Side-chain changes in a nanobody against an ester cyclase

The target was an ester cyclase from Micromonosporaceae: MGLEVVRRLVQEVWNDRRFELLPELFADPFDHGGRVDTVAGIKQWHADDARIWADTRYQVVREVGGADQVAIQWRATARQVGQWGPVPPSGREISWDGVHFFTLLDGRITAMWAMGDVFAKAMQLGAQIVPASS

The starting binder was a nanobody of 119 residues: EVQLVESGGGLVQPGGSLRLSCAASGFNFEDYEYSWVRQAPGKGLEWVATITGDGKYTDYVDSVKGRFTISRDNAKKSLYLQMNSLRAEDTAVYYCARDYYMEFPLHYRGQGTLVTVSS

The site centred on a target strand carrying Arg35, Val36 and Asp37, with Pro29 and Thr38 nearby. It also took in the target's helical residues Trp45, Asp48, Val118 and Lys121, and a loop formed by Trp84, Gly85 and Pro86. All structures and binding effects here were computed, and none was measured. Residues are numbered sequentially along each chain, not by an antibody scheme.

The first design changed glutamate 33 to aspartate in CDR1 and threonine 52 to arginine in CDR2. It scored far below the start. Glu33 had sat close to the target's Asp37, like charge against like, while Thr52 had rested on the target's Val36 and Thr38. The variant could not be placed reliably. Aspartate kept the negative charge, and arginine may have been too long for the space.

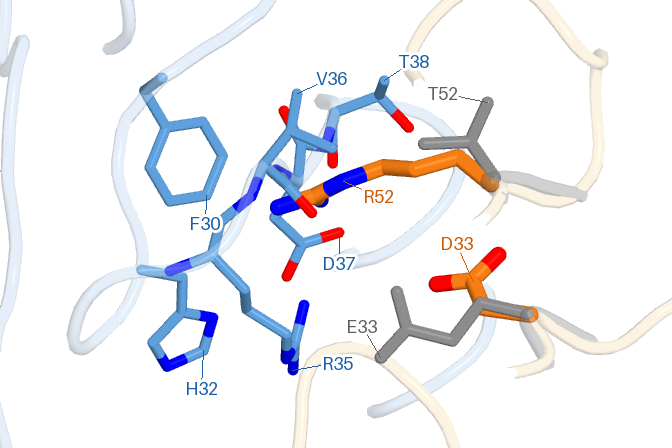
Glutamate 33 to aspartate and threonine 52 to arginine, laid onto the earlier pose, with old side chains gray, new ones orange and target residues, including Val36, Asp37 and Thr38, blue. The close-ups each come from a single predicted structure, whose polar contacts are dashed; a bond that most other predictions lack is treated as absent in the text.

Again from the start, changing aspartate 59 to tyrosine in CDR2 and histidine 107 to glutamine in CDR3 greatly reduced predicted binding. Asp59 had touched the target's Val36. His107 had lain against the target's Gly85 and Pro86, hydrogen bonding to the glycine's backbone. With no trustworthy model of the new complex, neither change could be singled out.

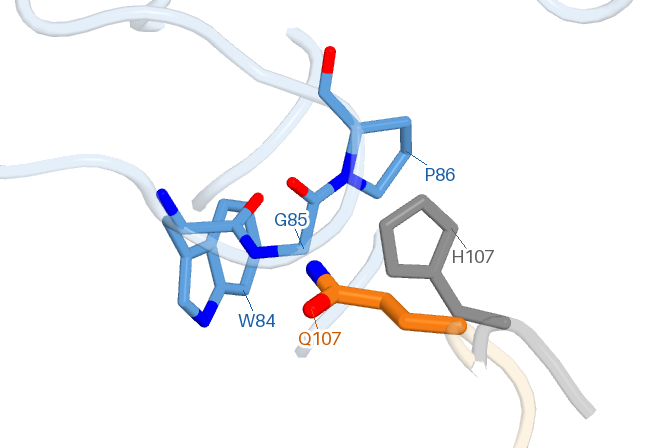
Histidine 107 to glutamine, laid onto the earlier pose beside target Trp84, Gly85 and Pro86.

Tyrosine 32 to arginine in CDR1, together with tyrosine 57 to methionine in CDR2, was predicted to impair binding severely. Tyr32 had hydrogen bonded to the target's Asp48, and Tyr57 had covered the target's Pro29, Val36 and Thr38. Arginine can pair with an aspartate, but no dependable arrangement emerged to show it. Two flexible chains may have been poor substitutes for two flat rings.

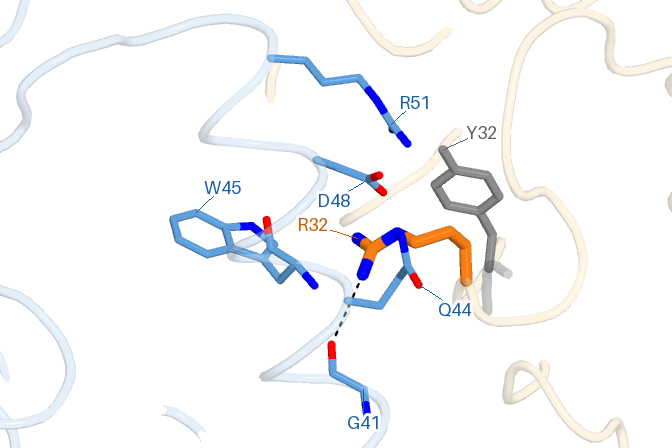
Tyrosine 32 to arginine, with target Gln44, Trp45, Asp48 and Arg51.

The next design combined tyrosine 57 to tryptophan with tyrosine 101 to lysine in CDR3, and was far inferior by the score. Tyr101 had leaned on the target's Arg35. The variant's position was uncertain, so crowding by the larger ring at 57 was only one possible cause.

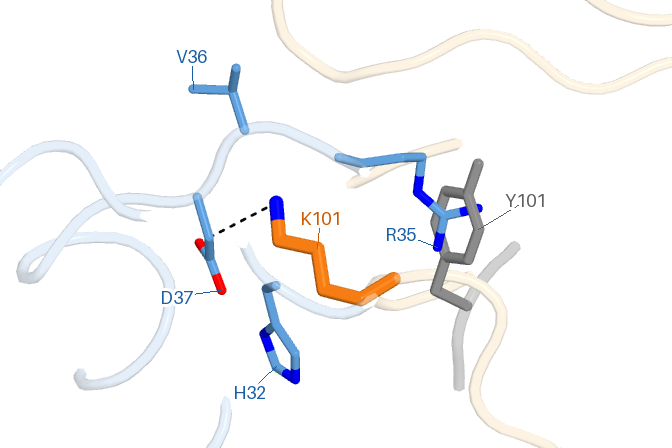
Tyrosine 101 to lysine, with target His32, Arg35, Val36 and Asp37.

With threonine 58 to glutamine in CDR2 and tyrosine 101 to arginine, predicted binding was essentially unchanged. Thr58 had only grazed the target's Val36, and Gln58 made no lasting contact. Arg101 lay against the target's Arg35, as tyrosine had, and added a salt bridge to the target's Asp37. Position 101 could therefore accept a positive charge, but the pair brought no net gain, and the start remained the best design so far.

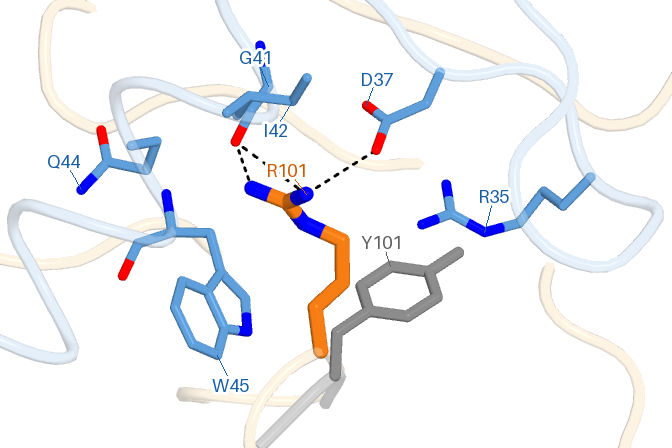
Tyrosine 101 to arginine, with the old binder laid onto the new pose near target Arg35, Asp37 and Trp45.

A design carrying aspartate 59 to alanine and, in CDR3, phenylalanine 104 to tryptophan scored far below the start. Phe104 had nestled against the target's Trp84, Gly85 and Pro86. Tryptophan might have overfilled that spot, or alanine might have given up useful contact with the target's Val36. The modelled complex was too uncertain to tell.

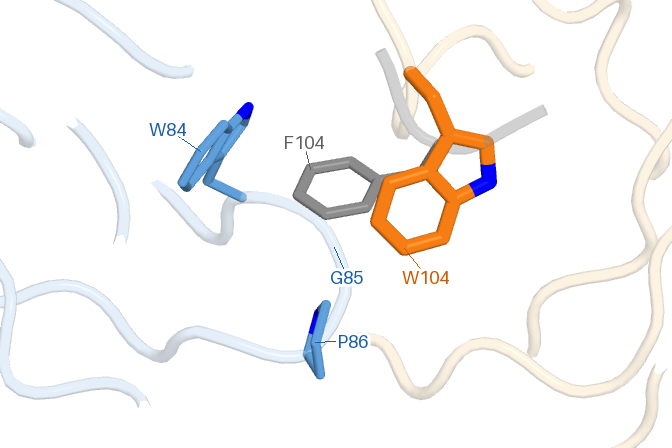
Phenylalanine 104 to tryptophan, with target Trp84, Gly85 and Pro86.

Changing tyrosine 32 to glutamine and tyrosine 101 to aspartate reduced predicted binding. Gln32 preserved the hydrogen bond to the target's Asp48, and Asp101 replaced packing on the target's Arg35 with a salt bridge. These polar contacts looked reasonable, but apparently did not repay the loss of one or both rings.

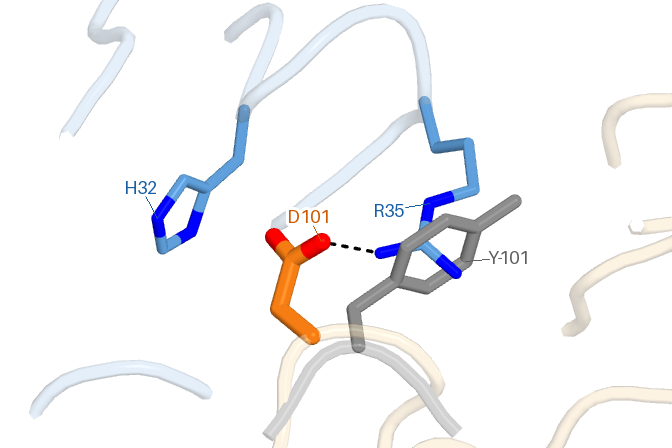
Tyrosine 101 to aspartate, with target His32 and Arg35.

Tyrosine 57 to phenylalanine, paired with tyrosine 108 to phenylalanine in CDR3, was far inferior to the start by the score. Each change removed just a hydroxyl group, yet the nanobody no longer had a well-defined place on the target. Tyr57 had been at the interface and Tyr108 had made no steady contact, which cast more suspicion on 57. Neither had shown a hydrogen bond to the target, so the contacts did not explain the loss.

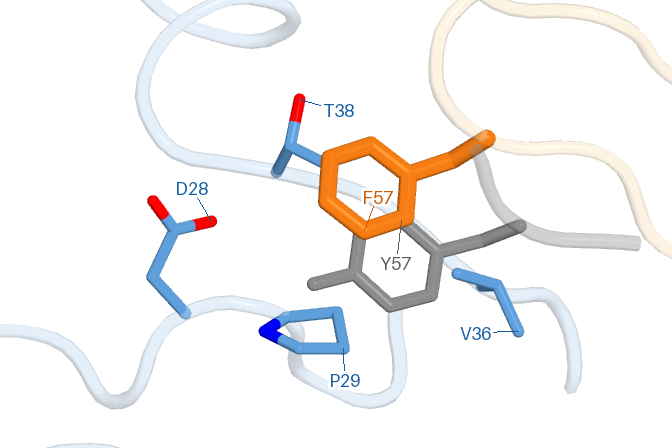
Tyrosine 57 to phenylalanine, with target Asp28, Pro29, Val36 and Thr38.

Changing glutamate 33 to lysine greatly improved predicted binding. Where glutamate had faced the target's Asp37 with the same charge, lysine packed against it and formed a salt bridge. Turning repulsion into attraction was the likely cause, something the earlier aspartate could not have done. CDR3 also adjusted: Asp99 gained a salt bridge to the target's Arg35 and Tyr100 met the target's Trp45, while Tyr101 and Met102 lost their respective contacts with those residues. This became the best design so far, and Lys33 was carried forward.

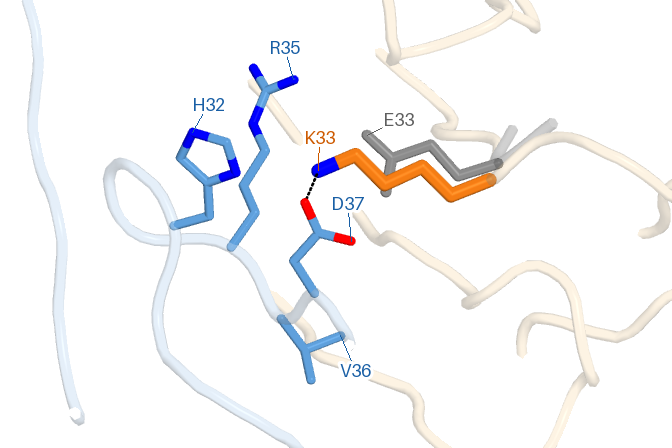
Glutamate 33 to lysine, with target Arg35, Val36 and Asp37.

On that background, methionine 102 to tyrosine in CDR3 left predicted binding about the same. Met102 had no consistent partner at this stage, whereas Tyr102 reached the target's Ala114. The extra contact brought no evident benefit, and methionine stayed.

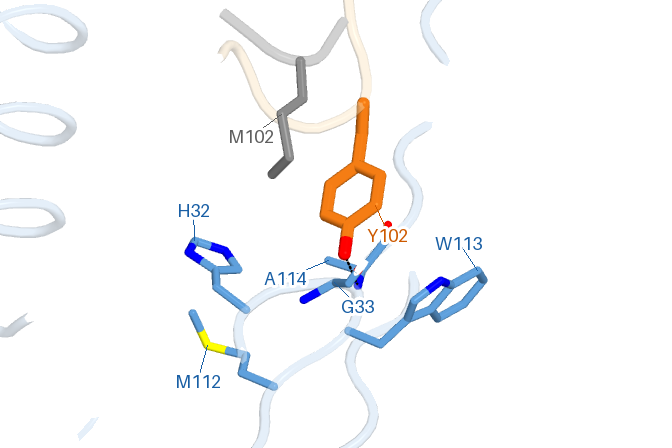
Methionine 102 to tyrosine, with target His32, Trp113 and Ala114.

Two CDR3 changes, glutamate 103 to aspartate and histidine 107 to tyrosine, together scored above the best design so far. Asp103 retained glutamate's contacts with the target: a hydrogen bond to Trp84, packing on Trp84 and Val118, and a salt bridge to Lys121. Tyr107 lost histidine's backbone hydrogen bond but still covered the target's Gly85 and Pro86. Elsewhere, Tyr101 gained a backbone hydrogen bond to the target's Trp45, and Lys33 came near the target's similarly charged Arg35. A shorter acid has less flexibility to lose, and a broader ring may suit a glycine and proline surface, but their effects were not separated. Both changes were kept.

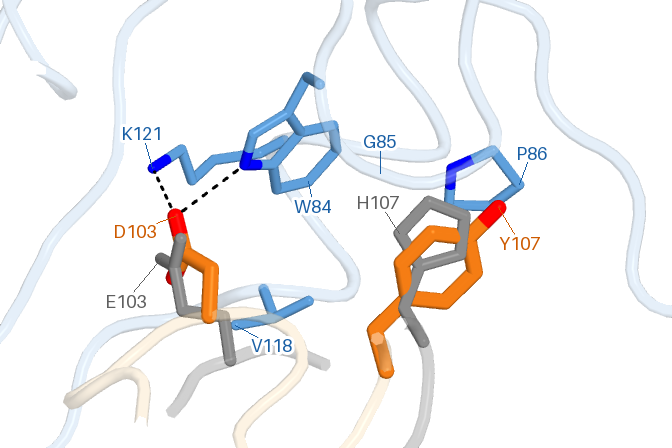
Glutamate 103 to aspartate and histidine 107 to tyrosine, with target Trp84, Gly85, Pro86, Val118 and Lys121.

Tyrosine 32 to threonine was predicted to impair binding. The tyrosine had lain across the target's Gln44 and Asp48 and hydrogen bonded to the latter, while threonine merely brushed Gln44. The binder's Arg98 picked up a salt bridge to Asp48, but its Tyr101 lost the backbone bond to the target's Trp45. Position 32 seemed to need tyrosine's reach and surface, and Tyr32 stayed.

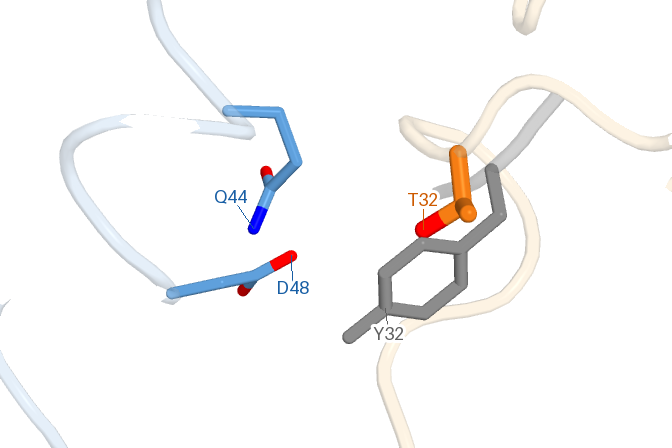
Tyrosine 32 to threonine, with target Gln44 and Asp48.

The design with methionine 102 to glycine and leucine 106 to phenylalanine, both in CDR3, was superior by the score. Met102 had by then settled against the target's Trp45, Trp74 and Ala114, and glycine gave up those contacts. Leu106 had lacked a steady partner, but Phe106 lay against the target's Arg35. Aromatic rings pair well with arginine's flat, charged end, and glycine may have eased the loop's turn. Either could have contributed, and both entered the best design so far.

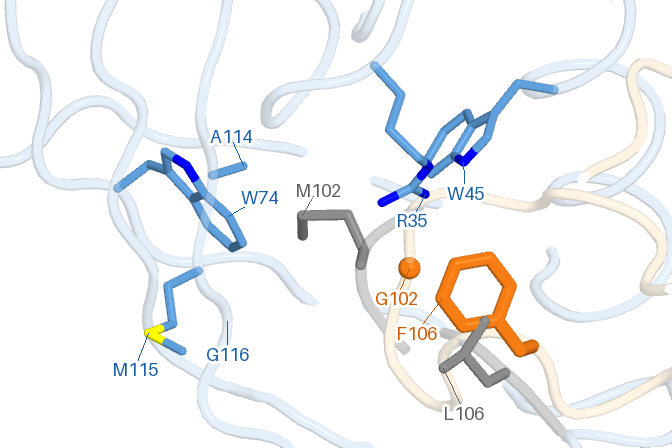
Methionine 102 to glycine and leucine 106 to phenylalanine, with target Arg35, Trp45, Trp74 and Ala114.

With threonine 50 to glutamate in CDR2 and tyrosine 100 to lysine in CDR3, predicted binding was sharply reduced. Thr50 had touched the target's Val36. Glu50 kept that contact, bonded to the valine's backbone, and added packing and a salt bridge with the target's Arg35. Lys100, like tyrosine, rested on the target's Trp45. However, Lys33 lost both its packing and its salt bridge with the target's Asp37, and Asp59 left the target's Val36. The pair may have traded a valuable charge interaction for a lesser one, and it was dropped.

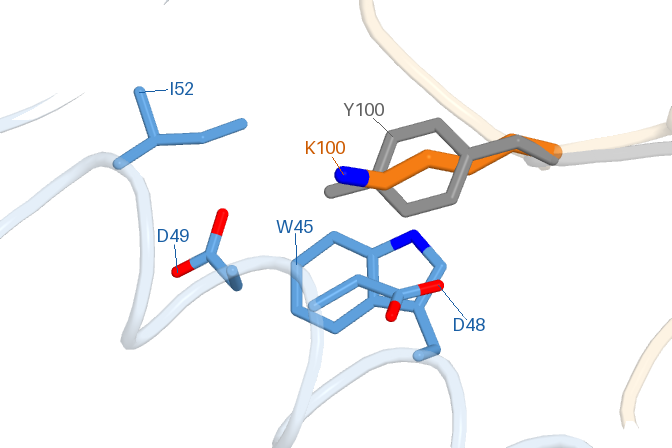
Tyrosine 100 to lysine, with target Trp45, Asp48, Asp49 and Ile52.

Aspartate 59 to methionine with aspartate 99 to tyrosine scored far below the best design so far. Met59 still touched the target's Val36 and also reached its Arg35. Tyr99 stayed against that arginine but could not form aspartate's salt bridge. Lys33 no longer sat near the arginine and lost a hydrogen bond it had acquired to the backbone of the target's Val36, and Thr50 lost contact with the same valine. Removing the acid at 99 plausibly loosened this network, though methionine may have shared the blame.

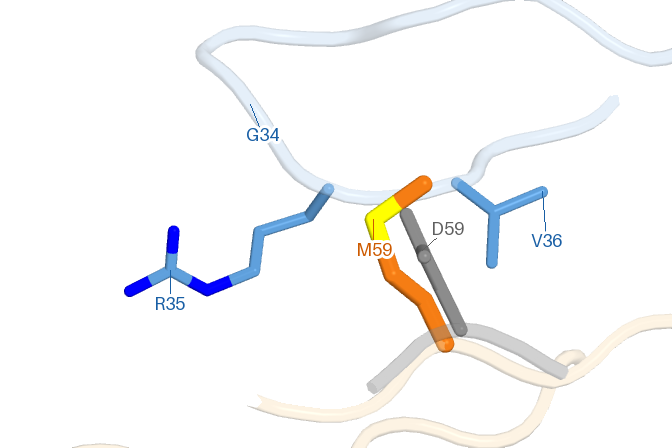
Aspartate 59 to methionine, with target Gly34, Arg35 and Val36.

Changing aspartate 99 to glycine and phenylalanine 104 to leucine gave a design inferior by the score. Gly99 lost aspartate's hold on the target's Arg35, and Leu104 reached the target's Trp84 but no longer its Gly85 or Pro86. Lys33 and Thr50 again parted from the target's Val36, suggesting that Asp99 helped position them. Neither change was kept.

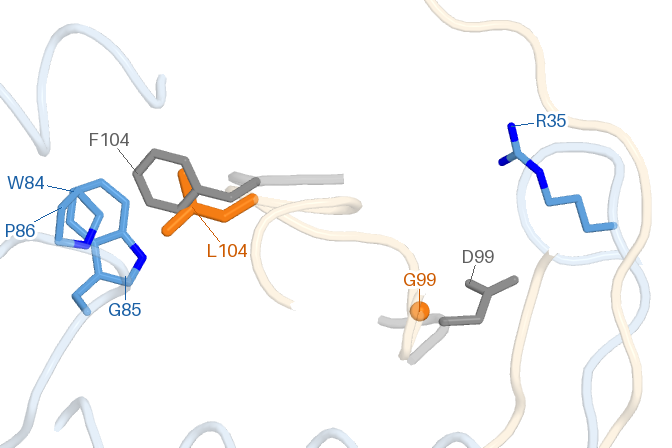
Phenylalanine 104 to leucine and aspartate 99 to glycine, with target Arg35, Trp84, Gly85 and Pro86.

The best design overall carried glutamate 33 to lysine, methionine 102 to glycine, glutamate 103 to aspartate, leucine 106 to phenylalanine and histidine 107 to tyrosine. It scored far above the start, and its interface was modelled with confidence.

Its sequence was: EVQLVESGGGLVQPGGSLRLSCAASGFNFEDYKYSWVRQAPGKGLEWVATITGDGKYTDYVDSVKGRFTISRDNAKKSLYLQMNSLRAEDTAVYYCARDYYGDFPFYYRGQGTLVTVSS

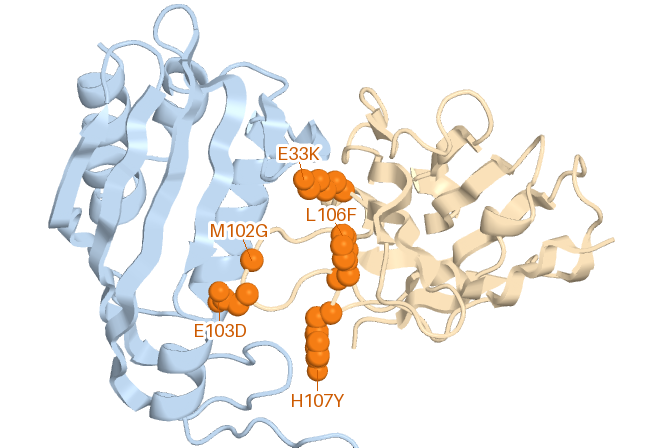
The whole final complex, with the target pale blue, the binder pale orange and side chains that differ from the start as orange spheres.

What, then, did this target want from a binder? The predictions most clearly favored a positive side chain at binder position 33, facing the target's Asp37. They also favored designs with acids at 99 and 103, opposite the target's Arg35 and Lys121.

Around those charges, the favored design placed aromatic rings: Tyr32 on target Gln44 and Asp48, Tyr57 on target Pro29, Val36 and Thr38, Tyr100 on target Trp45, and Tyr101 on target His32, Gly33 and Ala114. Phe106 met the target's Arg35, while Phe104 and Tyr107 shared the target loop from Trp84 to Pro86. Compact side chains at binder positions 50, 52 and 59 lined the target's Val36, and position 102 needed no side chain, at least alongside Phe106.

The predictions argued against an acid at binder position 33 or a short side chain at 32. On the less direct evidence of paired changes, they also argued against replacing the binder's Tyr57, Asp59, Asp99 or Phe104. An added salt bridge was no guarantee of better predicted binding, particularly when established contacts were lost along with it.